The site on CheW from Campylobacterales poses a mixed chemical problem. Its strands present backbone groups that need hydrogen bonds and aliphatic side chains that favor burial, with acidic and basic residues close by. A partner, here a 90-residue minibinder, must accommodate all of these at once.

Target sequence: MEQNTLQSRRERYLTFYLGEEQYGIAIDRIKEIIAMMKVTHVPKTPEYIKGVINLRGSIIPVVDTRLRFGMETRESDMNTTIVIVEVDKVNIGFIVDRVEEVASIDSANLSEPPKFGNNIDTDFICSMAQMEENVVMILDVLKLFEADELISLEQIQKTQTQTGE

Starting binder: SNNNYPAIYLIVIPDKDEFKQLAKDFKKNGIEFTTKKRPNPEPKEEDEDKNYYLIMARVPYKKRDKAKELMEDVLGGDEDAEVLGIPGFR

Predicted structure:
């Protein structure tokens, strides 16, 4: 009996759309998925930080992923979703246009992302997956935010949790 | 309010009979959902169904306990089924 060799590794990703493009995040980073809900605005934050939501007593900062990627936003509809992702020490809600599926992707079908000269705006794309009908851009959520951005998001979470009156 | 948001449950089910049963149970209990069928890259038997099934359910707060109960009843012994989006389930 041979159980000692695997030709490749399969990983599972939550896939979702921002506009017409499909992205994926490793499912072990996903904590919760909820329908779009009203977000409480937090003043003096960058435009992509929409504010916070209260999720069963926990305050979660919410980011408009479309704006974070330099895309235009669209009105929310019944497909608009908040994906709660663990990024380092912070749980962050990512607003996406719609969640598509959980895809099992063989590492042999992953390729390096395209290069855009010396632009650093795409360092958070760690690989591309060729699916039967389209390409899925796999995100490294740890690279999506700079350290000072993560500190700011953590502080928003703490400040809104401790706001009393 | 804080608890009036629908949850999105993504359920990956390689077993066709479990998929059919859970979809039937969700429908019977008024839980909105959609389904997808995808080729299973690692089928376990020569003549076995070569697909896995996805249920994406939109579960209002008041139905979360029921949805979890139904998933436990149908999937509780299936180590190959996976559930995403539910804190503390499995």
């Amino acid at each position: 009996m041979e159980q000692n060799t695997l030709q490749s590794r399969r990983e599972r990703y939550l896939t979702f759309y921002l506009g017409e493009e499909q992205y994926g995040i490793a499912i072990d980073r996903i904590k919760e998925i909820i329908a779009m809900m009203k977000v409480t605005h937090v003043p003096k934050t960058p435009e992509y930080i929409k504010g916070v939501i209260n999720l069963r007593g926990s305050i979660i900062p919410v980011v408009d992923t479309r704006l974070r990627f330099g895309m235009e936003t669209r009105e929310s509809d019944m497909n608009t979703t908040i994906v709660i992702v663990e990024v380092d020490k912070v749980n962050i809600g990512f607003i996406v246009d719609r969640v598509e599926e959980v895809a099992s992707i063989d590492s042999a079908n992953l390729s390096e992302p395209p290069k855009f000269g010396n632009n650093i705006d795409t360092d958070f794309i760690c690989s591309m997956a060729q699916m039967e009908e389209n390409v899925v851009m796999i995100l490294d959520v740890l690279k999506l935010f700079e350290a000072d951005e993560l500190i700011s998001l953590e502080q928003i979470q703490k400040t809104q949790t401790q706001t009393g009156e | 309010s804080n608890n009036n948001y629908p949850a999105i449950y993504l359920i990956v089910i390689p077993d066709k009979d479990e998929f059919k049963q859970l979809a039937k149970d969700f429908k019977k209990n008024g839980i909105e959902f959609t389904t997808k069928k995808r080729p299973n890259p690692e089928p376990k038997e020569e003549d076995e169904d070569k697909n896995y099934y996805l249920i994406m359910a939109r579960v209002p707060y008041k139905k979360r306990d029921k949805a979890k109960e139904l998933m436990e009843d149908v999937l509780g012994g299936d180590e190959d089924a996976e559930v995403l989006g539910i804190p503390g389930f499995r």

All structures and changes in binding described here come from computation, not experiment.

In the starting model, the binder's first strand pairs with a target strand, the backbones of Pro6 and Ile8 bonding to target Ala35 and Ile33. Binder Leu84 meets a hydrophobic patch, while binder Lys36 and Arg38 form salt bridges with target Glu100 and Glu101. Each variant carries mutations in the binder and is compared with its parent, the best design so far, called the reference.

## Variant 1: positions 5, 42 and 82

The mutations are tyrosine 5 to phenylalanine, glutamate 42 to serine and glutamate 82 to aspartate. Tyr5 lies against target Ile34, Met37 and Leu55 and hydrogen-bonds to Arg56; Glu42 touches target Arg10, and Glu82 pairs with target Arg12.

The predicted annotation is strongly affinity-reducing. Phe5 loses Leu55 and Arg56, and Ser42 disengages, although Asp82 keeps the salt bridge. The missing tyrosine hydroxyl may matter, but its effect is not isolated.

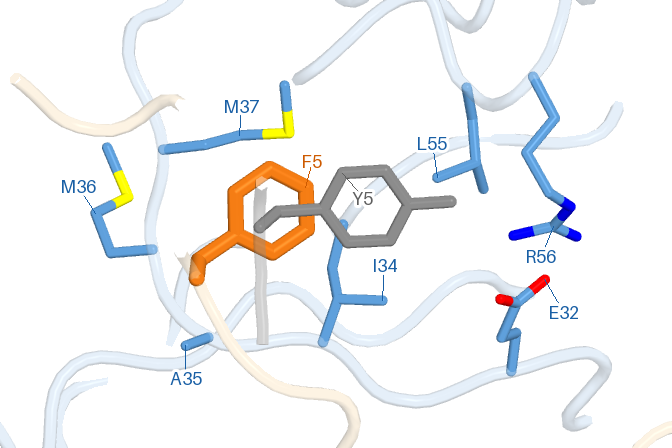
Tyrosine 5 (gray) to phenylalanine (orange), with target residues in blue, including Ile34, Met37, Leu55 and Arg56. These views use one predicted model apiece and draw its polar contacts as dashes; the text goes by what most predictions agree on, which may be fewer bonds.

## Variant 2: position 29

Asparagine 29 to alanine alters a first-helix residue with no lasting target contact. Modeling suggests that the binder retains about the same affinity. Ala29 also stays clear of the target, which probably explains the tolerance, and the mutation is not kept.

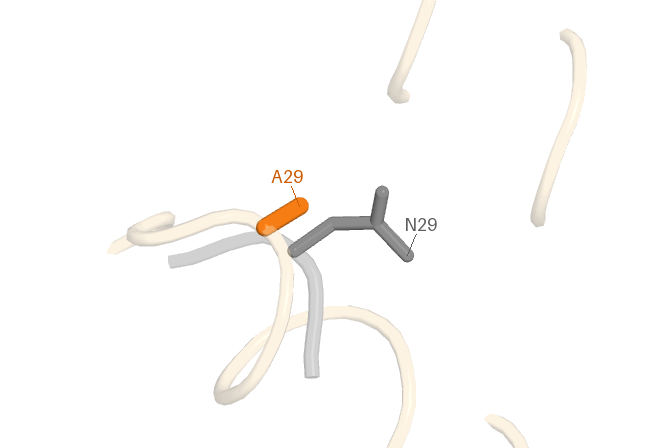
Asparagine 29 to alanine, with no target residue near enough to show.

## Variant 3: position 58

Arginine 58 to proline replaces a third-strand residue that hydrogen-bonds to the backbone of target Met78. Given this mutation, the model expects greatly diminished binding. No reliable arrangement of the complex emerges. Proline lacks an amide hydrogen and restricts the backbone, so it may disrupt the binder's sheet.

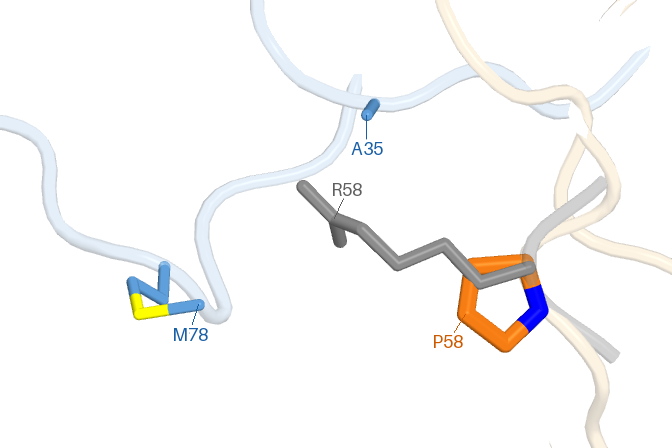
Arginine 58 to proline, near target Ala35 and Met78.

## Variant 4: position 10

Leucine 10 to tyrosine enlarges a first-strand side chain resting on target Ile33 and Val102. With this swap, the design ends up a far weaker binder in the prediction and cannot be placed on the target with confidence. A rigid phenol is plausibly too bulky or polar for this aliphatic space.

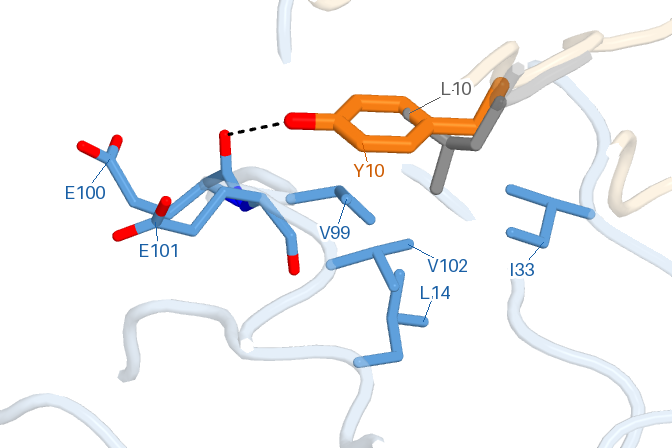
Leucine 10 to tyrosine, among target Leu14, Ile33, Val99 and Val102.

## Variant 5: position 58

Arginine 58 to lysine conserves the charge that reaches the backbone of target Met78. The variant's computed affinity is seemingly lower than the reference's. Lys58 still makes the hydrogen bond, so the contacts do not explain the loss.

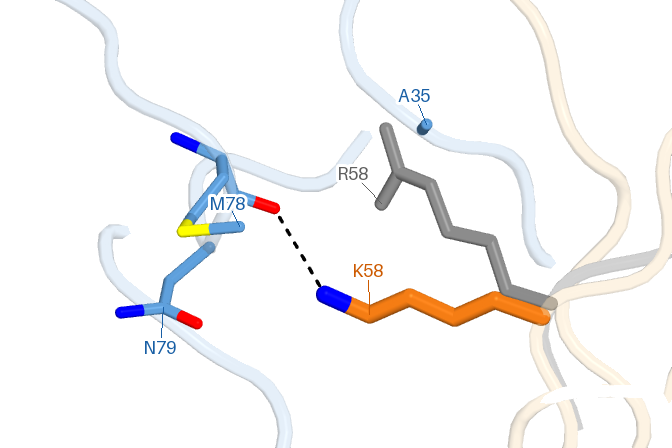
Arginine 58 to lysine, beside target Ala35, Met78 and Asn79.

## Variant 6: positions 42, 54 and 58

Glutamate 42 to leucine, leucine 54 to phenylalanine and arginine 58 to leucine replace residues touching target Arg10, Glu101 and Met78, respectively. By prediction, they likely make a much looser binder. The modeled complex is too uncertain to yield contacts, and no single mutation can be blamed.

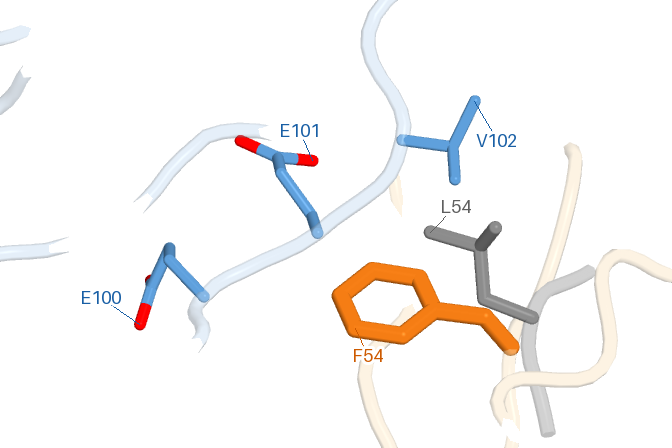
Leucine 54 to phenylalanine, near target Glu100, Glu101 and Val102.

## Variant 7: position 6

Proline 6 to tyrosine changes a first-strand residue that rests on target Ala35 and bonds to its backbone. The predicted annotation is affinity-enhancing, and this variant becomes the reference.

Tyr6 keeps the backbone bond, while binder Ile8 now packs against target Ala35 and binder Tyr61 against target Arg56. Since the new ring gains no contact itself, removing proline may let the strand settle better. Binder Arg58 loses its bond to target Met78, which therefore appears dispensable.

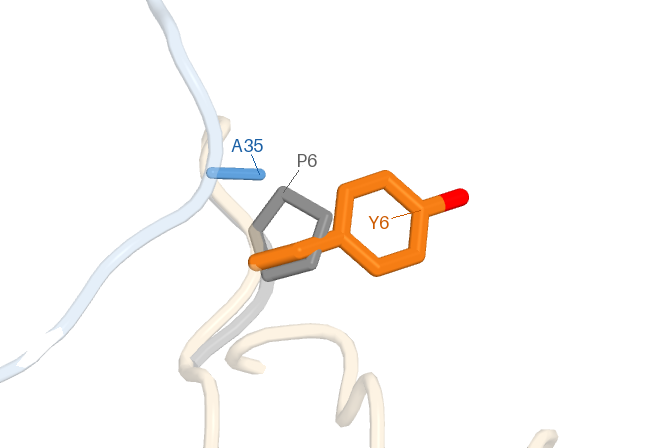
Proline 6 to tyrosine, beside target Ala35.

## Variant 8: position 85

Glycine 85 to tryptophan adds bulk to a loop that only grazes target Lys31, Glu32 and Ile33. Modeling suggests that the binder loses much of its affinity. Trp85 lies against Glu32 and Ile33, but binder Leu84 leaves target Leu14 and Ile30 and reaches Val102. The indole may gain its contacts by unseating its neighbor.

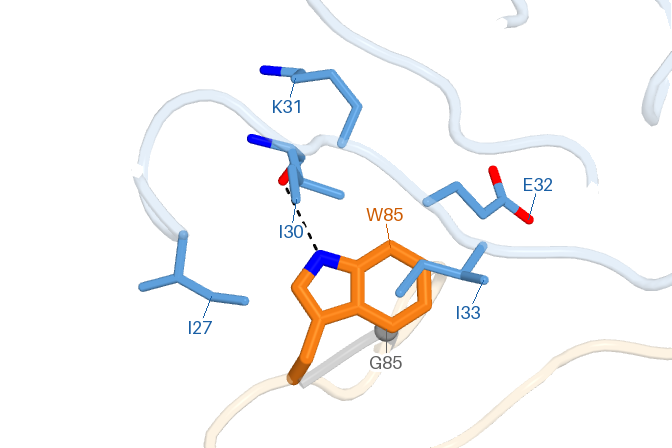
Glycine 85 to tryptophan near target Lys31, Glu32 and Ile33, with the old binder superimposed on the new pose.

## Variant 9: positions 8, 10 and 12

Isoleucine 8 to methionine, leucine 10 to isoleucine and valine 12 to glutamine remodel the first strand. Ile8 covers target Ile33, Ile34 and Ala35, and the other two touch target Val102.

Given these mutations, the model expects diminished binding. Met8 preserves its contacts, Ile10 moves to target Ile33 and Val99, and Gln12 bonds to the Val102 backbone. Binder Leu54 loses target Glu101. Altered packing may outweigh the new hydrogen bond.

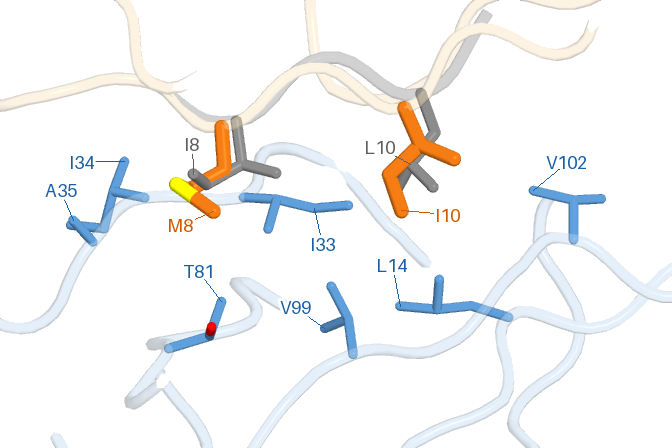
Isoleucine 8 to methionine and leucine 10 to isoleucine, facing target Ile33, Ile34, Val99 and Val102.

## Variant 10: positions 12, 64 and 84

The mutations are valine 12 to phenylalanine, arginine 64 to lysine and leucine 84 to isoleucine. Val12 touches target Val102, Arg64 sits near the like charge of target Arg56, and Leu84 nestles among target Leu14, Ile27, Ile30 and Ile33.

With these swaps, the design ends up a far weaker predicted binder. It shifts on the target: Phe12 meets target Arg12, Ile84 reaches only Ile27 and Val102, and Lys64 remains near Arg56. Poorer coverage of the hydrophobic patch is one plausible cause.

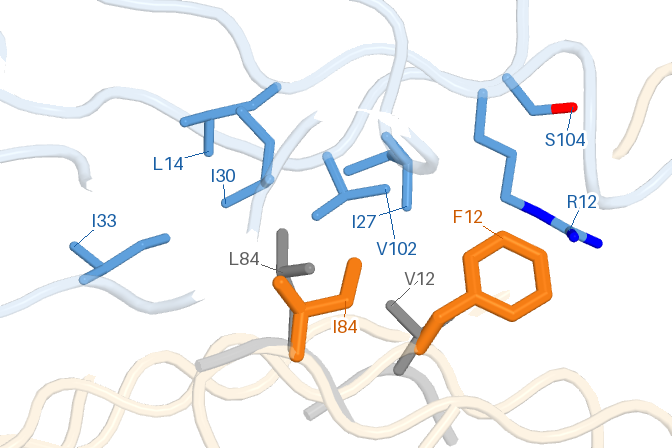
Leucine 84 to isoleucine and valine 12 to phenylalanine, with target Arg12, Leu14, Ile27 and Val102.

## Variant 11: position 8

Isoleucine 8 to arginine puts a charge where the binder covers target Ile33, Ile34 and Ala35. Computed affinity is seemingly far lower than the reference's. Arg8 keeps its Ile33 contacts and hydrogen-bonds to target Thr81 and the Met78 backbone, but abandons Ile34 and Ala35. The polar bonds probably cannot repay the lost packing and the cost of desolvating a charge.

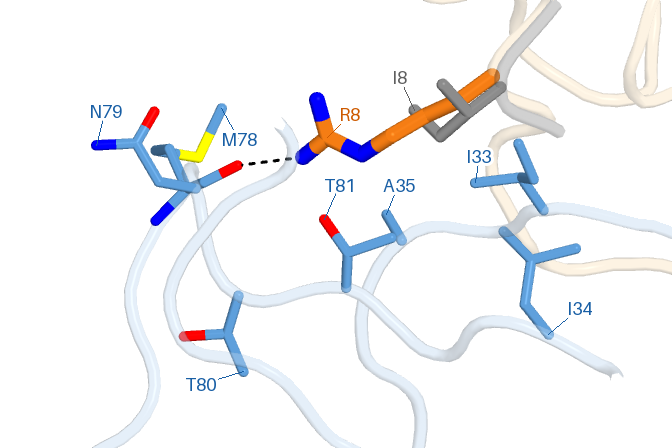
Isoleucine 8 to arginine, with target Ile33, Ile34, Ala35, Met78 and Thr81.

## Variant 12: positions 38, 52 and 61

Arginine 38 to glycine accompanies tyrosine 52 to lysine and tyrosine 61 to histidine. Arg38 pairs with target Glu101, Tyr52 skims target Val102 through Ser104, and Tyr61 touches target Arg56.

The modeled binder is likely neither tighter nor looser, and the reference stands. The salt bridge disappears, but Lys52 bonds to the Val102 backbone, His61 keeps Arg56, and binder Glu42 forms salt bridges with target Arg10 and Arg12. Gains and losses may cancel.

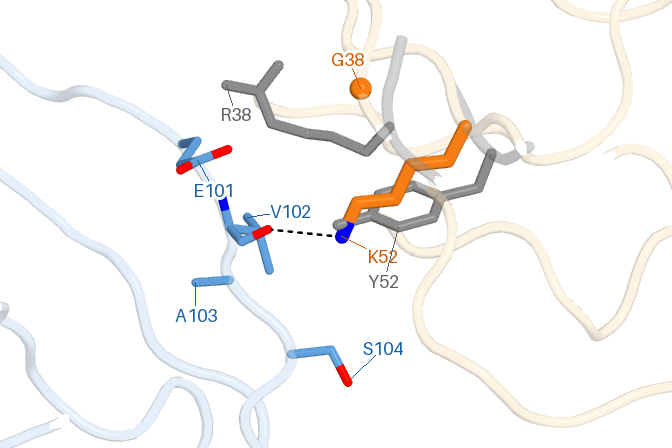
Tyrosine 52 to lysine and arginine 38 to glycine, along target Glu101 through Ser104.

## Variant 13: position 10

Leucine 10 to methionine changes a side chain touching target Val102. The predicted annotation is affinity-neutral, and leucine stays. Met10 additionally reaches target Leu14 and Glu101, suggesting that a flexible nonpolar chain fits where tyrosine does not, though without net benefit.

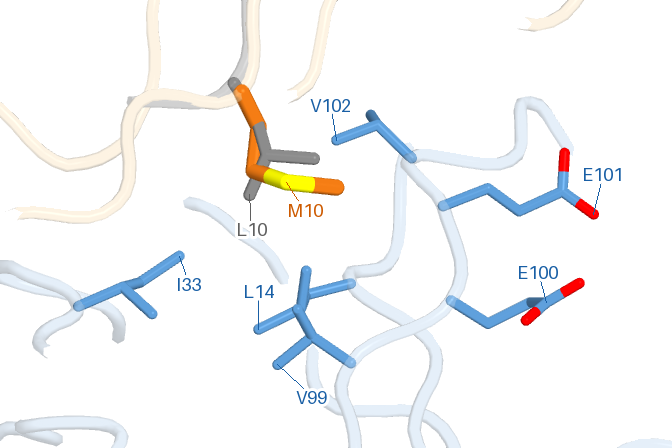
Leucine 10 to methionine, among target Leu14, Ile33, Glu101 and Val102.

## Variant 14: positions 8, 41 and 54

Isoleucine 8 to methionine joins proline 41 to valine and leucine 54 to phenylalanine. Ile8 covers target Ile33 through Ala35, Pro41 touches target Arg10, and Leu54 meets target Glu101 and Val102.

Modeling suggests that the binder loses affinity. Met8 holds its contacts, but Val41 scarcely reaches Arg10 and Phe54 loses Glu101. Either loss could contribute, as could methionine's flexibility.

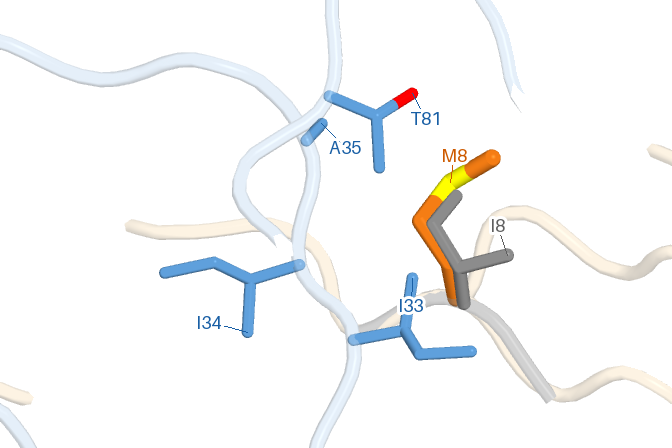
Isoleucine 8 to methionine, against target Ile33, Ile34, Ala35 and Thr81.

## Variant 15: positions 12, 82 and 86

The mutations are valine 12 to glutamine, glutamate 82 to leucine and isoleucine 86 to methionine. Val12 touches target Val102, Glu82 on the fourth strand pairs with target Arg12, and Ile86 brushes target Lys31.

Given these mutations, the model expects improved binding, and all three enter the reference. Gln12 bonds to the Val102 backbone, Leu82 packs against target Ile27 and Val102, and binder Leu84 also gains Val102. Met86 makes no persistent contact. Broader hydrophobic burial may outweigh the lost salt bridge, although no mutation is tested alone.

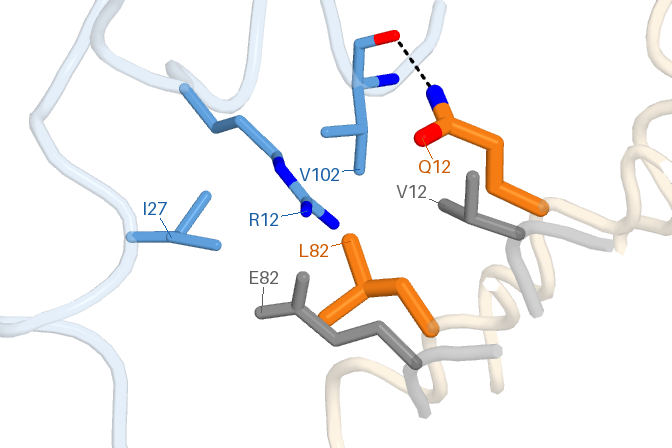
Glutamate 82 to leucine and valine 12 to glutamine, with target Arg12, Ile27 and Val102.

## Variant 16: positions 52, 84 and 85

Tyrosine 52 to alanine comes with leucine 84 to proline and glycine 85 to tyrosine. Leu84 contacts target Leu14, Ile27, Ile30, Ile33 and Val102, whereas the other two hardly reach the target.

With these swaps, the design ends up a weaker binder in the model. Pro84 retains only Ile33, binder Leu82 loses Ile27, and neither Ala52 nor Tyr85 makes firm contact. Uncovering the hydrophobic patch is the likely cost.

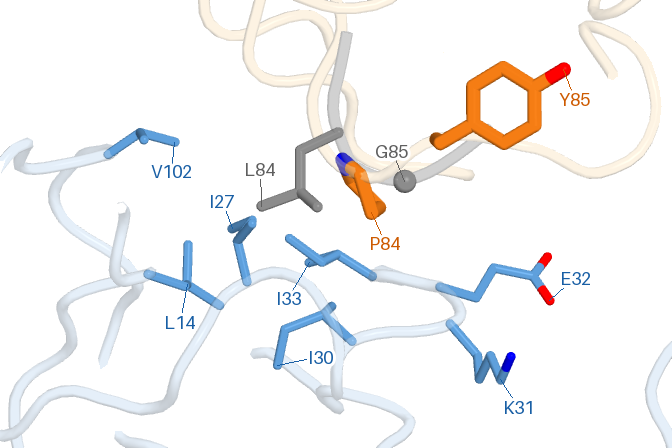
Leucine 84 to proline and glycine 85 to tyrosine, near target Leu14, Ile27, Ile30, Lys31 and Ile33.

## Variant 17: positions 60, 64 and 87

The mutations are proline 60 to glutamate, arginine 64 to tyrosine and proline 87 to tyrosine. Pro60 has no stable target contact, Arg64 lies near target Arg56, and Pro87 rests on target Glu32.

Predicted affinity is seemingly lower than the reference's. Glu60 and Tyr64 do not engage the target, Tyr87 loses Glu32, and binder Leu82 loses target Ile27. Relief of charge repulsion apparently fails to offset the lost packing.

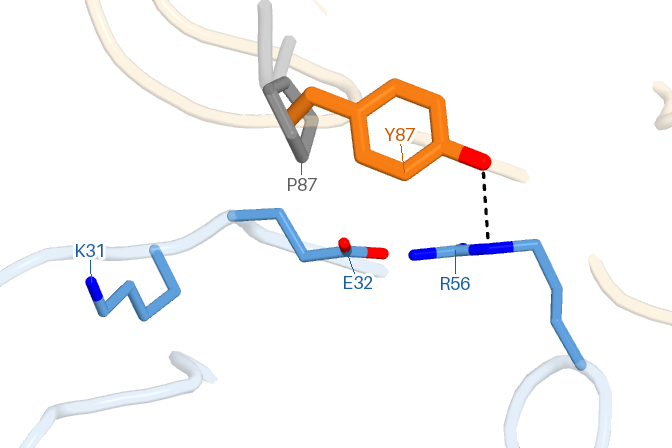
Proline 87 to tyrosine, near target Lys31, Glu32 and Arg56.

## What the site favors

The best design is variant 15, combining proline 6 to tyrosine, valine 12 to glutamine, glutamate 82 to leucine and isoleucine 86 to methionine. Its predicted binding is far better than that of the starting design, and its interface is modeled with confidence.

Final binder: SNNNYYAIYLIQIPDKDEFKQLAKDFKKNGIEFTTKKRPNPEPKEEDEDKNYYLIMARVPYKKRDKAKELMEDVLGGDEDALVLGMPGFR

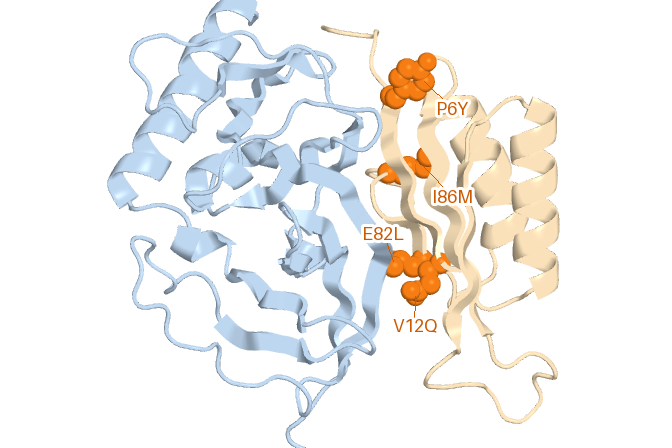
The final complex, with the target pale blue, the binder pale orange and side chains that differ from the start as orange spheres.

The predictions favor a binder strand paired with the backbone of target Ile33 and Ala35, with tyrosine rather than proline at position 6. Position 8 suits nonpolar isoleucine, and position 10 accepts leucine or methionine. Binder Tyr5 adds packing and a hydrogen bond to target Arg56, although its value is not isolated.

They also favor leucine at position 84, covering target Leu14, Ile27, Ile30 and Ile33, with glycine beside it at 85. Binder Leu82 extends this cover and Gln12 bonds to the backbone of target Val102, but both are supported only in combination, and Gln12 also appears in a variant predicted to bind less well.

The changes to avoid are charge at position 8, tyrosine at 10, bulk at 85, replacement of Arg58, and probably proline at 84. Individual salt bridges appear exchangeable, and extra contacts bring no predicted benefit when they disturb the central hydrophobic packing.